User: The target is a helix-turn-helix domain-containing protein from Acetobacteraceae, and the binder is a nanobody.

Target: MMLIPTPADIECAAARQGQSIGDVCKRAGVARSTFQRWKSGETSPTISVLTKLVKALGENNETPDPNSEAA

Starting nanobody: EVQLVESGGGLVQPGGSLRLSCAASGYTSSILATGWYRQAPGKGREFVAAIYLAGSIYYADSVKGRFTISRDNSKNTVYLQMNSLRAEDTAVYYCAALSIHLVDGLYWGQGTQVTVSS

Predicted complex (target, then binder):
């Protein structure tokens, strides 16, 4: 089994960056509705959609980790 | 760039237990999922278990009910508790991480040997 993130994982990662899921979708070139249908279970994403979302998260990866203050 | 270091492997008798640790360092906030794979001599690498950023947990059918994956976020460490070990569990166990920084693959640890033998 390959490691494939769920919608919740994408949302969690976005939140850690201080970004909305809408911002991530916009950067990824993925329609917000495409993400919402995946999240609701109406559809499964293509590999292309997954790759675009992960790439968009990686492009905004220089934001400091909010949890570093709690250490 | 994420570094993964496995530990906890060793020699154990059938029916015994071991706990593997995977300590992550570097950009650990980039990790979307951490998992365990294993490779027995002469075989391909096989999925064992994974824990995802949002909390979902998955097991291969061959280990379900015997192995438990867990995470301690304060230590950036993922554990694999292996109970009721059998000879067929003998393998090198690898930690792997899915990261937002590496779109085309996984980060891998060096591996830790688990040997189940009388």
């Amino acid at each position: 089994m390959m490691l494939i993130p769920t919608p919740a994982d994408i949302e969690c990662a976005a939140a850690r960056q201080g970004q909305s899921i809408g911002d991530v979708c916009k950067r990824a070139g993925v329609a917000r509705s495409t993400f919402q249908r995946w999240k609701s279970g109406e559809t499964s994403p293509t590999i292309s959609v997954l790759t675009k979302l992960v790439k968009a998260l990686g492009e905004n990866n220089e934001t400091p980790d909010p949890n570093s203050e709690a250490a | 760039e994420v570094q993964l270091v496995e530990s906890g492997g060793g020699l154990v008798q059938p029916g015994g237990s071991l706990r593997l640790s995977c300590a992550a360092s570097g950009y650990t906030s980039s990790i979307l999922a951490t998992g365990w794979y294993r490779q027995a001599p002469g075989k391909g690498r096989e999925f064992v278990a994974a824990i995802y950023l949002a909390g979902s947990i998955y097991y291969a059918d061959s280990v379900k009910g015997r192995f438990t994956i867990s995470r301690d976020n304060s230590k950036n460490t993922v554990y694999l508790q292996m109970n009721s070990l059998r000879a067929e569990d003998t393998a090198v166990y690898y930690c792997a991480a899915l990261s937002i920084h590496l779109v085309d693959g996984l980060y891998w640890g060096q591996g830790t040997q688990v040997t189940v033998s009388s």

Where do they meet?

Expert: The site combines the target's N-terminal loop with helical surfaces around D9 and L57. Numbering each chain sequentially, the binder's CDR2 residues Y52, L53 and A54 lie along target L3 to A13. In CDR3, L98 and L106 meet target L3, while I100 and H101 reach target L57, G58 and N61. All structures and binding effects here come from computed models, not measurements.

User: L32I, A50T and Y58H: keep or toss, binding-wise?

Expert: Toss; predicted binding worsens. Binder L32 and A50 only graze the target, and Y58 makes no consistent contact. The mutant cannot be placed reliably, so the contacts leave the loss unexplained.

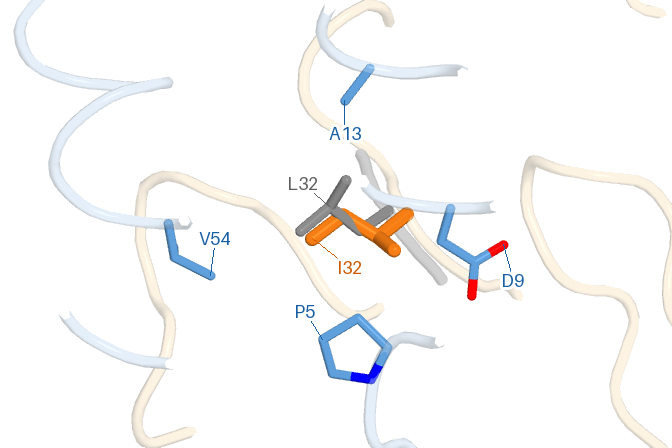
L32I beside target P5, D9, A13 and V54, with the old side chain gray, the new one orange and target residues blue. These views use one predicted model apiece and draw its polar contacts as dashes; only those that persist from model to model count as bonds in the text.

User: Would dropping S29I, A50P and Y58F mean missing a better binder?

Expert: No, predicted binding declines. Binder S29 and A50 originally just brush target R16 and L3, respectively, and the new pose is uncertain. Proline might distort the strand entering CDR2.

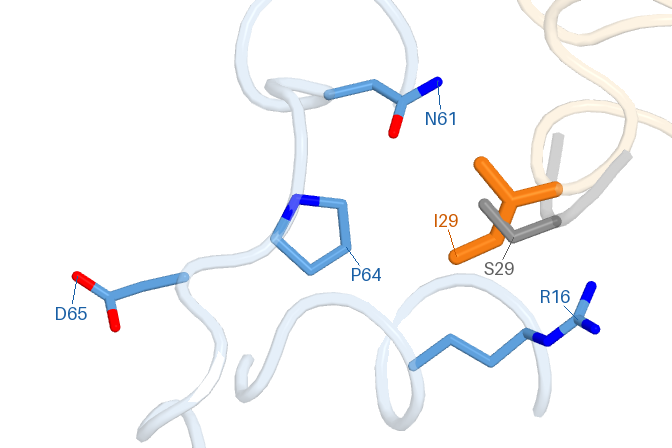
S29I near target R16, N61, P64 and D65.

User: Is Y52L with I100R expected to bind less well than the start?

Expert: Yes, much weaker binding is expected, with no dependable pose. Binder Y52 lies against target L3, I4, P5 and D9 and hydrogen-bonds to the I4 backbone, which a leucine side chain cannot do. I100 rests on target L57 and G58, a nonpolar patch that may suit arginine poorly.

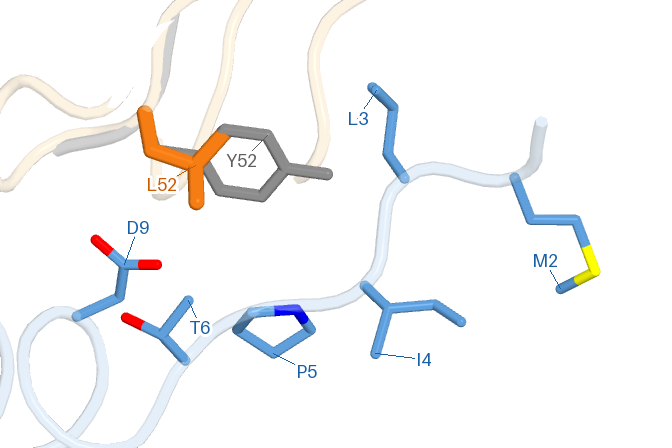
Y52L, overlaid on the earlier pose, with target L3, I4, P5 and D9.

User: Keep or toss A54T with H101Y?

Expert: Toss; modelled binding weakens, and the pose is unclear. Binder A54 sits against target A8 and D9, where branching may crowd it. Tyrosine may also fail to reproduce H101's hydrogen bond to target N61.

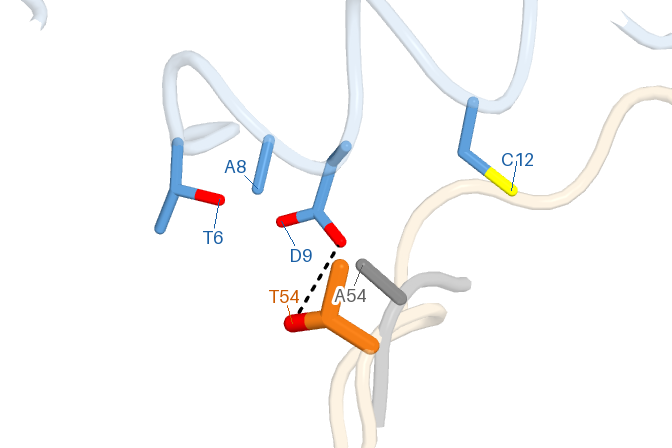
A54T beside target T6, A8, D9 and C12.

User: If I skip Y52N with Y58W, do I miss an improvement?

Expert: No, binding is predicted to fall. No reliable pose emerges, but asparagine probably covers less of the target's N-terminal loop than the Y52 ring. The tryptophan replaces a residue with no regular partner.

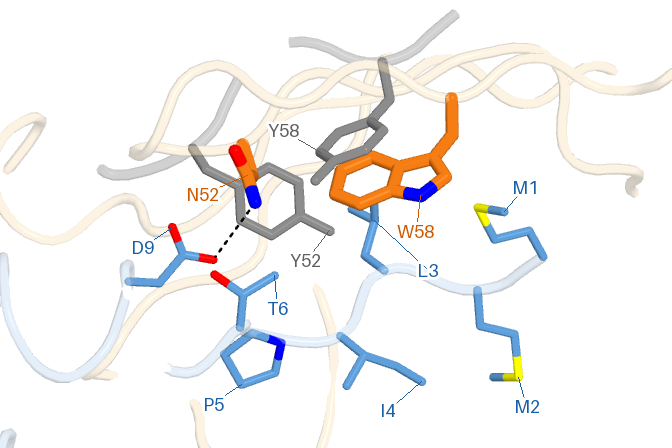
Y52N and Y58W with target M1 through T6 and D9.

User: Are L53W, A54I and I100S expected to weaken binding?

Expert: Yes, the predicted loss is large, and the design has no clear placement. Bulkier residues may not fit where binder L53 meets target C12 and A13 and A54 meets target A8 and D9. Serine also offers target L57 less nonpolar surface.

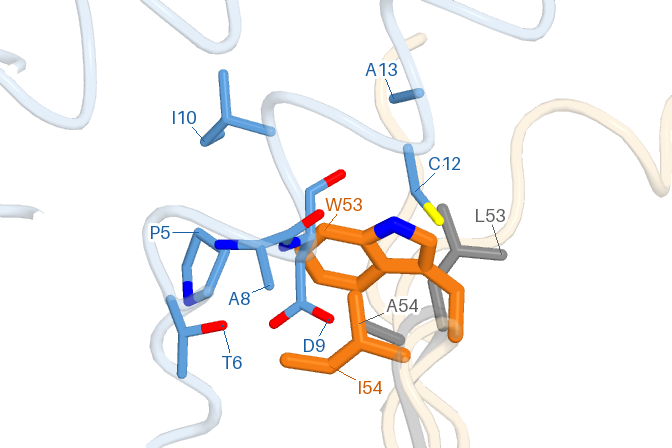
L53W and A54I, overlaid on the earlier pose, with target A8, D9, C12 and A13.

User: L32Y, L98Y and I100K: keep or toss?

Expert: Toss; computed binding is far worse, with no trustworthy pose. Tyrosine may overfill binder L98's place against target L3 and P5, while lysine would bring charge toward target L57.

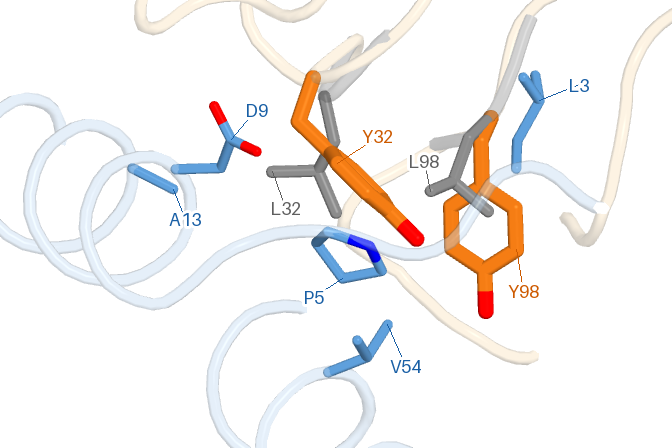
L98Y and L32Y, overlaid on the earlier pose, with target L3, P5, D9 and A13.

User: Would leaving out I100V with H101R cost me a better binder?

Expert: Yes, predicted binding is far better, making this the current lead. Binder V100 retains target L57 and G58 and adds V54 and N61. R101 only grazes target N61, giving up histidine's hydrogen bond. The smaller valine may seat the loop more closely, though neither mutation is tested alone.

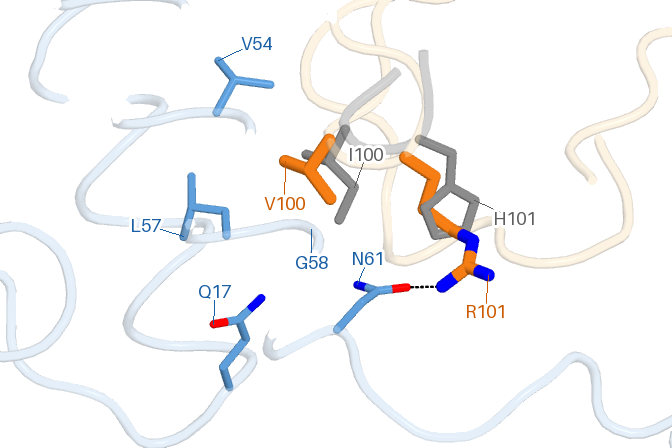
I100V and H101R with target V54, L57, G58 and N61.

User: Is the design with Y27L, A54S and V100P predicted to bind less well than the current lead?

Expert: Yes, far weaker binding is predicted. Binder S54 adds a hydrogen bond to target D9, but position 27 loses target P64 and position 100 loses target N61. Packing along the target's N-terminal loop also shifts, perhaps because proline reshapes CDR3.

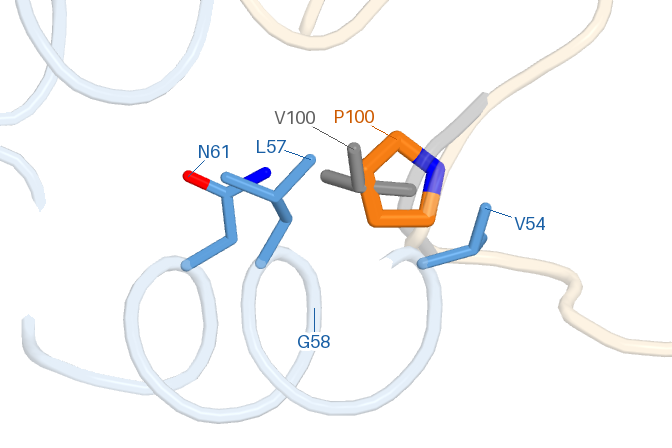
V100P against target V54, L57, G58 and N61.

User: Keep or toss L98A, V100I and R101H?

Expert: Toss; predicted binding drops. Binder A98 still reaches target L3 but not P5, I100 gives up target V54 and N61, and H101 merely brushes target G58. Thinner packing on both patches plausibly accounts for it.

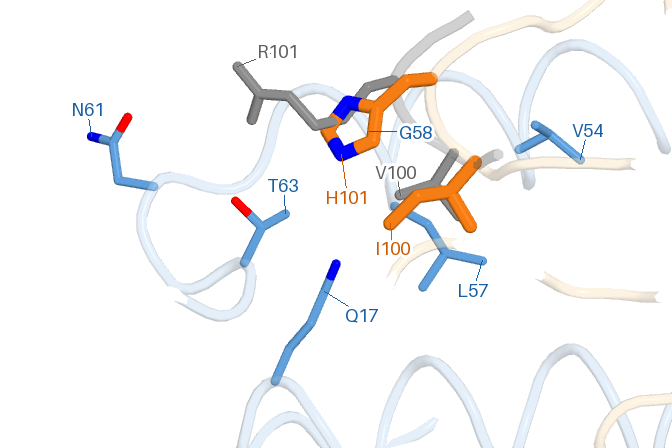
V100I and R101H with target V54, L57, G58 and N61.

User: Do I lose a better binder by dropping L32R with Y52F?

Expert: No, predicted binding falls sharply, and the pose is unresolved. In the current lead, L32 contacts target P5, an unlikely partner for a charge. Phenylalanine keeps Y52's ring but lacks the hydroxyl for bonding to target I4.

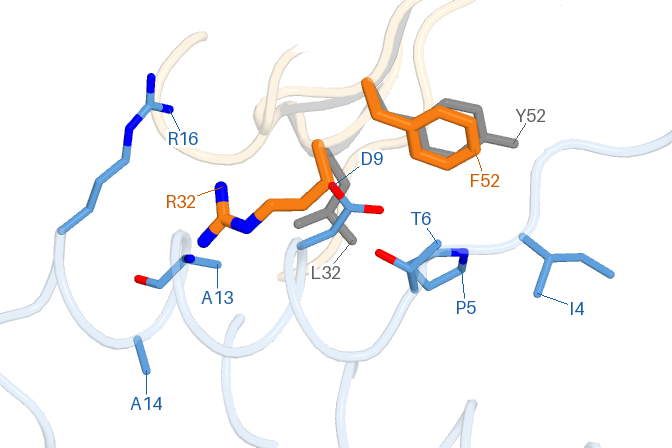
Y52F and L32R, overlaid on the earlier pose, with target I4, P5, D9 and A13.

User: Is weaker binding expected from V100I with R101T?

Expert: Yes, that is the prediction. Binder I100 again misses target V54 and N61, T101 finds no lasting partner, and L32 leaves target P5. This fits a preference for valine, although position 101 changes too.

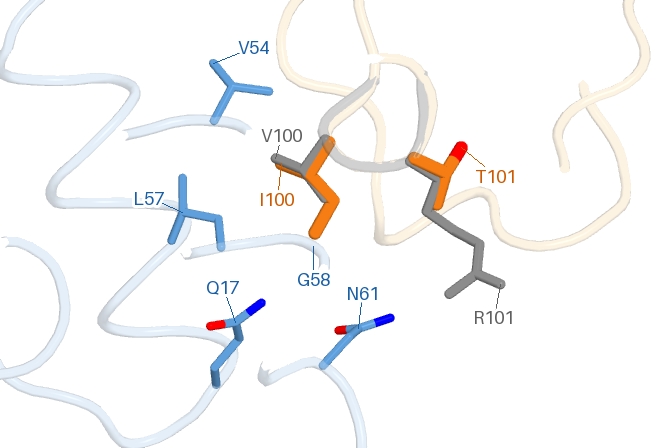
V100I and R101T with target V54, L57, G58 and N61.

User: V103I with L106E: keep or toss?

Expert: Toss; modelled binding worsens. Binder position 103 keeps target K55 but loses V54. L106's packing against target L3 dwindles to a light touch, and Y52 loses L3 too. Glutamate probably suits that nonpolar neighbor poorly.

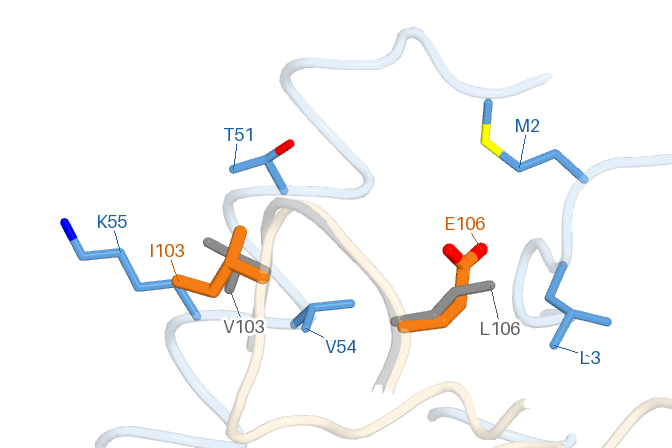
V103I and L106E with target M2, L3, V54 and K55.

User: Would passing over Y27R with Y52L forfeit an improvement?

Expert: No, predicted binding is about the same, so the current lead stays. Binder R27 trades target P64 for glancing contacts with N61 and E62, and L52 retains only target D9. However, L32 gains target V54 and L53's backbone hydrogen-bonds to target D9, which may compensate.

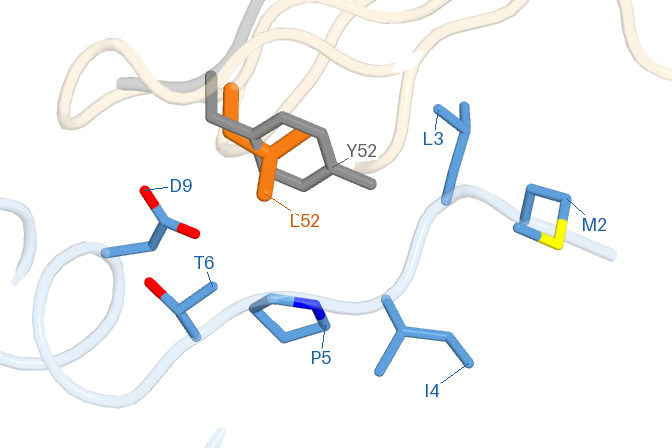
Y52L with target L3, I4, P5 and D9.

User: Is weaker binding predicted for Y27F with S29T?

Expert: Yes, a decline is expected. Binder position 27 loses target P64, while position 29 exchanges a backbone hydrogen bond to target R16 for packing against G58. The binder seems to shift, and its new contacts apparently fall short of the old.

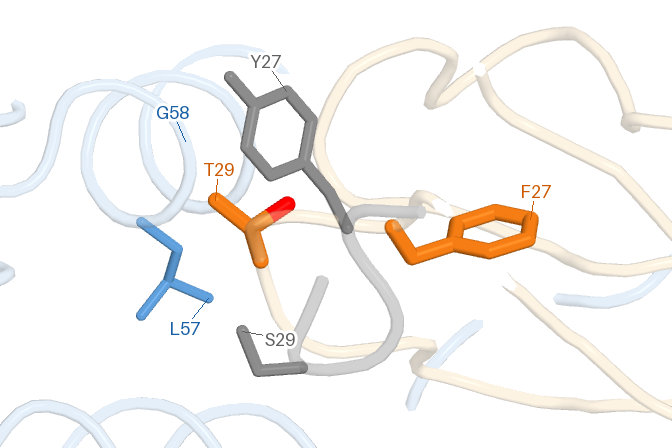
S29T and Y27F near target L57 and G58, with the old binder overlaid on the new pose.

User: Keep or toss L32I, G35Y and R101I?

Expert: Toss; predicted binding is much worse. Binder L32 rests on target P5, while G35 and R101 only skim the target. Tyrosine may not fit in glycine's space, but without a credible pose that is conjecture.

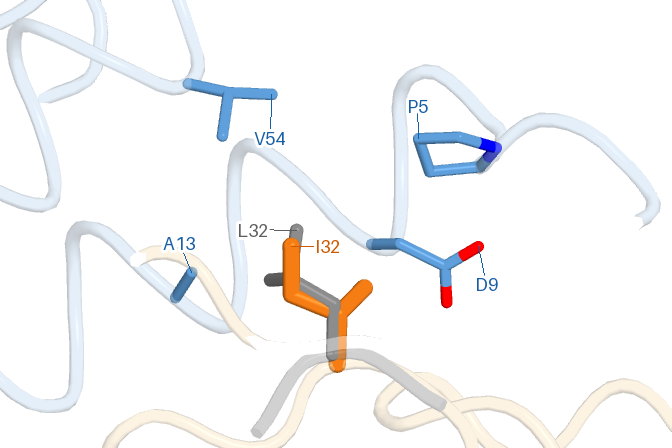
L32I near target P5, D9, A13 and V54.

User: If I drop Y27W with Y52M, am I missing a better binder?

Expert: No, computed binding declines. Binder position 27 moves from target P64 to T63 and P66, and M52 keeps only target D9. Leucine lost the same contacts without a net penalty, so the difference may lie elsewhere: here L32 also loses target P5, and V103 loses target V54.

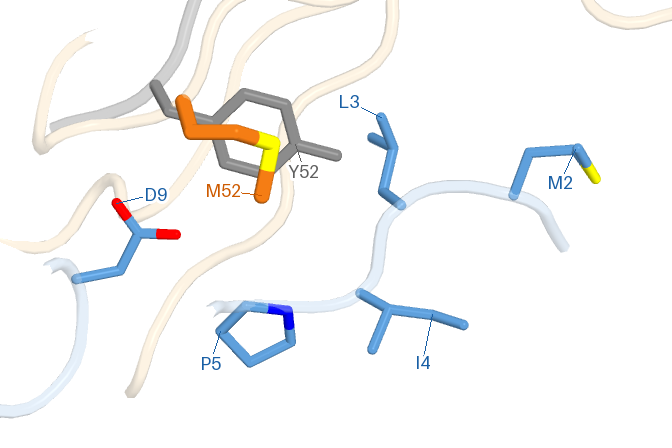
Y52M with target L3, I4, P5 and D9.

User: Would L53G with V100Y be expected to bind less well?

Expert: Yes, weaker binding is predicted. Binder G53 gains a backbone hydrogen bond to target D9 but sacrifices packing against C12 and A13. Y100 reaches target A13 while losing V54 and N61. L32 and Y52 both leave target P5, suggesting a poorer overall fit.

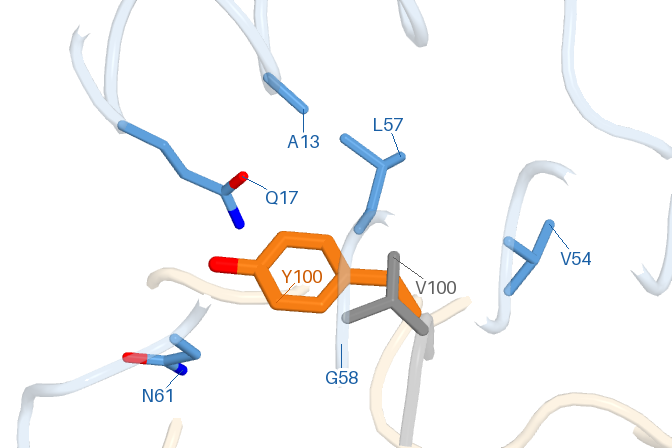
V100Y with target A13, V54, L57 and G58.

User: L98R, R101K and V103I: keep or toss?

Expert: Keep; predicted binding improves, and this becomes the current lead. Binder R98 swaps packing against target L3 and P5 for a hydrogen bond to the M2 backbone. K101 bonds to the target's G58 backbone and rests against N61, while position 103 moves from target V54 and K55 to T51. Long, basic side chains suit exposed backbone carbonyls, which may explain the gain, though no mutation is isolated.

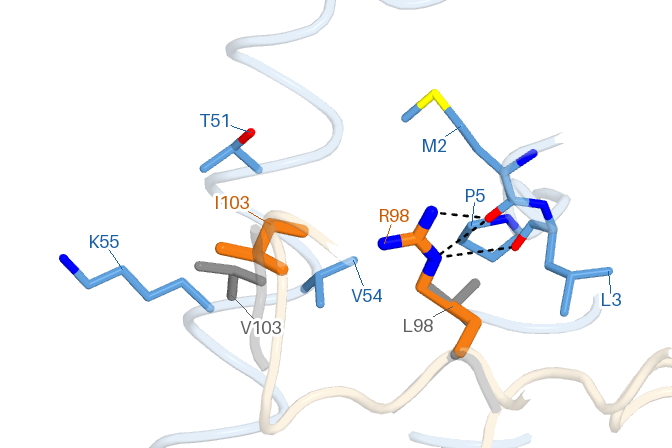
L98R and V103I with target M2, L3, P5, T51, V54 and K55.

User: Which design is best overall?

Expert: The one carrying L98R, I100V, H101K and V103I. It is predicted to bind far better than the start, with moderate confidence in its interface.

Final nanobody: EVQLVESGGGLVQPGGSLRLSCAASGYTSSILATGWYRQAPGKGREFVAAIYLAGSIYYADSVKGRFTISRDNSKNTVYLQMNSLRAEDTAVYYCAARSVKLIDGLYWGQGTQVTVSS

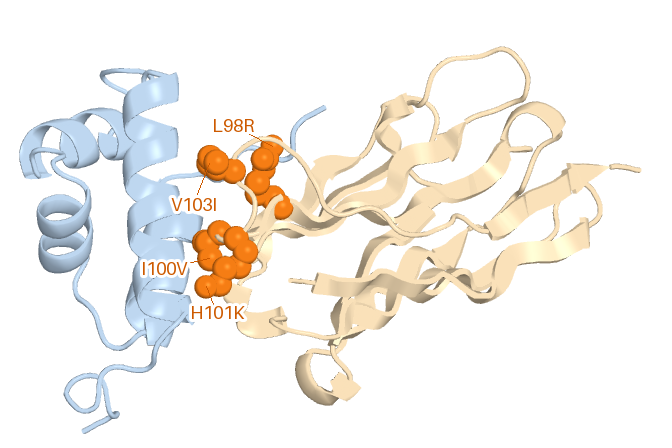
The final complex, with the target pale blue, the binder pale orange and side chains that differ from the start as orange spheres.

User: What does this target want from a binder?

Expert: The predictions favor close nonpolar packing edged by hydrogen bonds to the target's backbone. In CDR2, that means Y52 across target L3 to P5, leucine at 53 against target C12, A13 and R16, and a small residue at 54 beside target A8 and D9. Leucine at 52 breaks even in one combination, but no design replacing Y52 improves. Binder L32 and L106 supply further nonpolar cover for the target's N-terminal loop.

In CDR3, they favor compact V100 against target V54, L57 and G58, long hydrogen-bond donors at 98 and 101, and an aliphatic residue at 103. They disfavor designs with charge at 32, 100 or 106, extra bulk at 35, 53 or 54, glycine at 53, or proline, serine or tyrosine at 100. Because every design combines mutations, these single-position preferences remain inferences.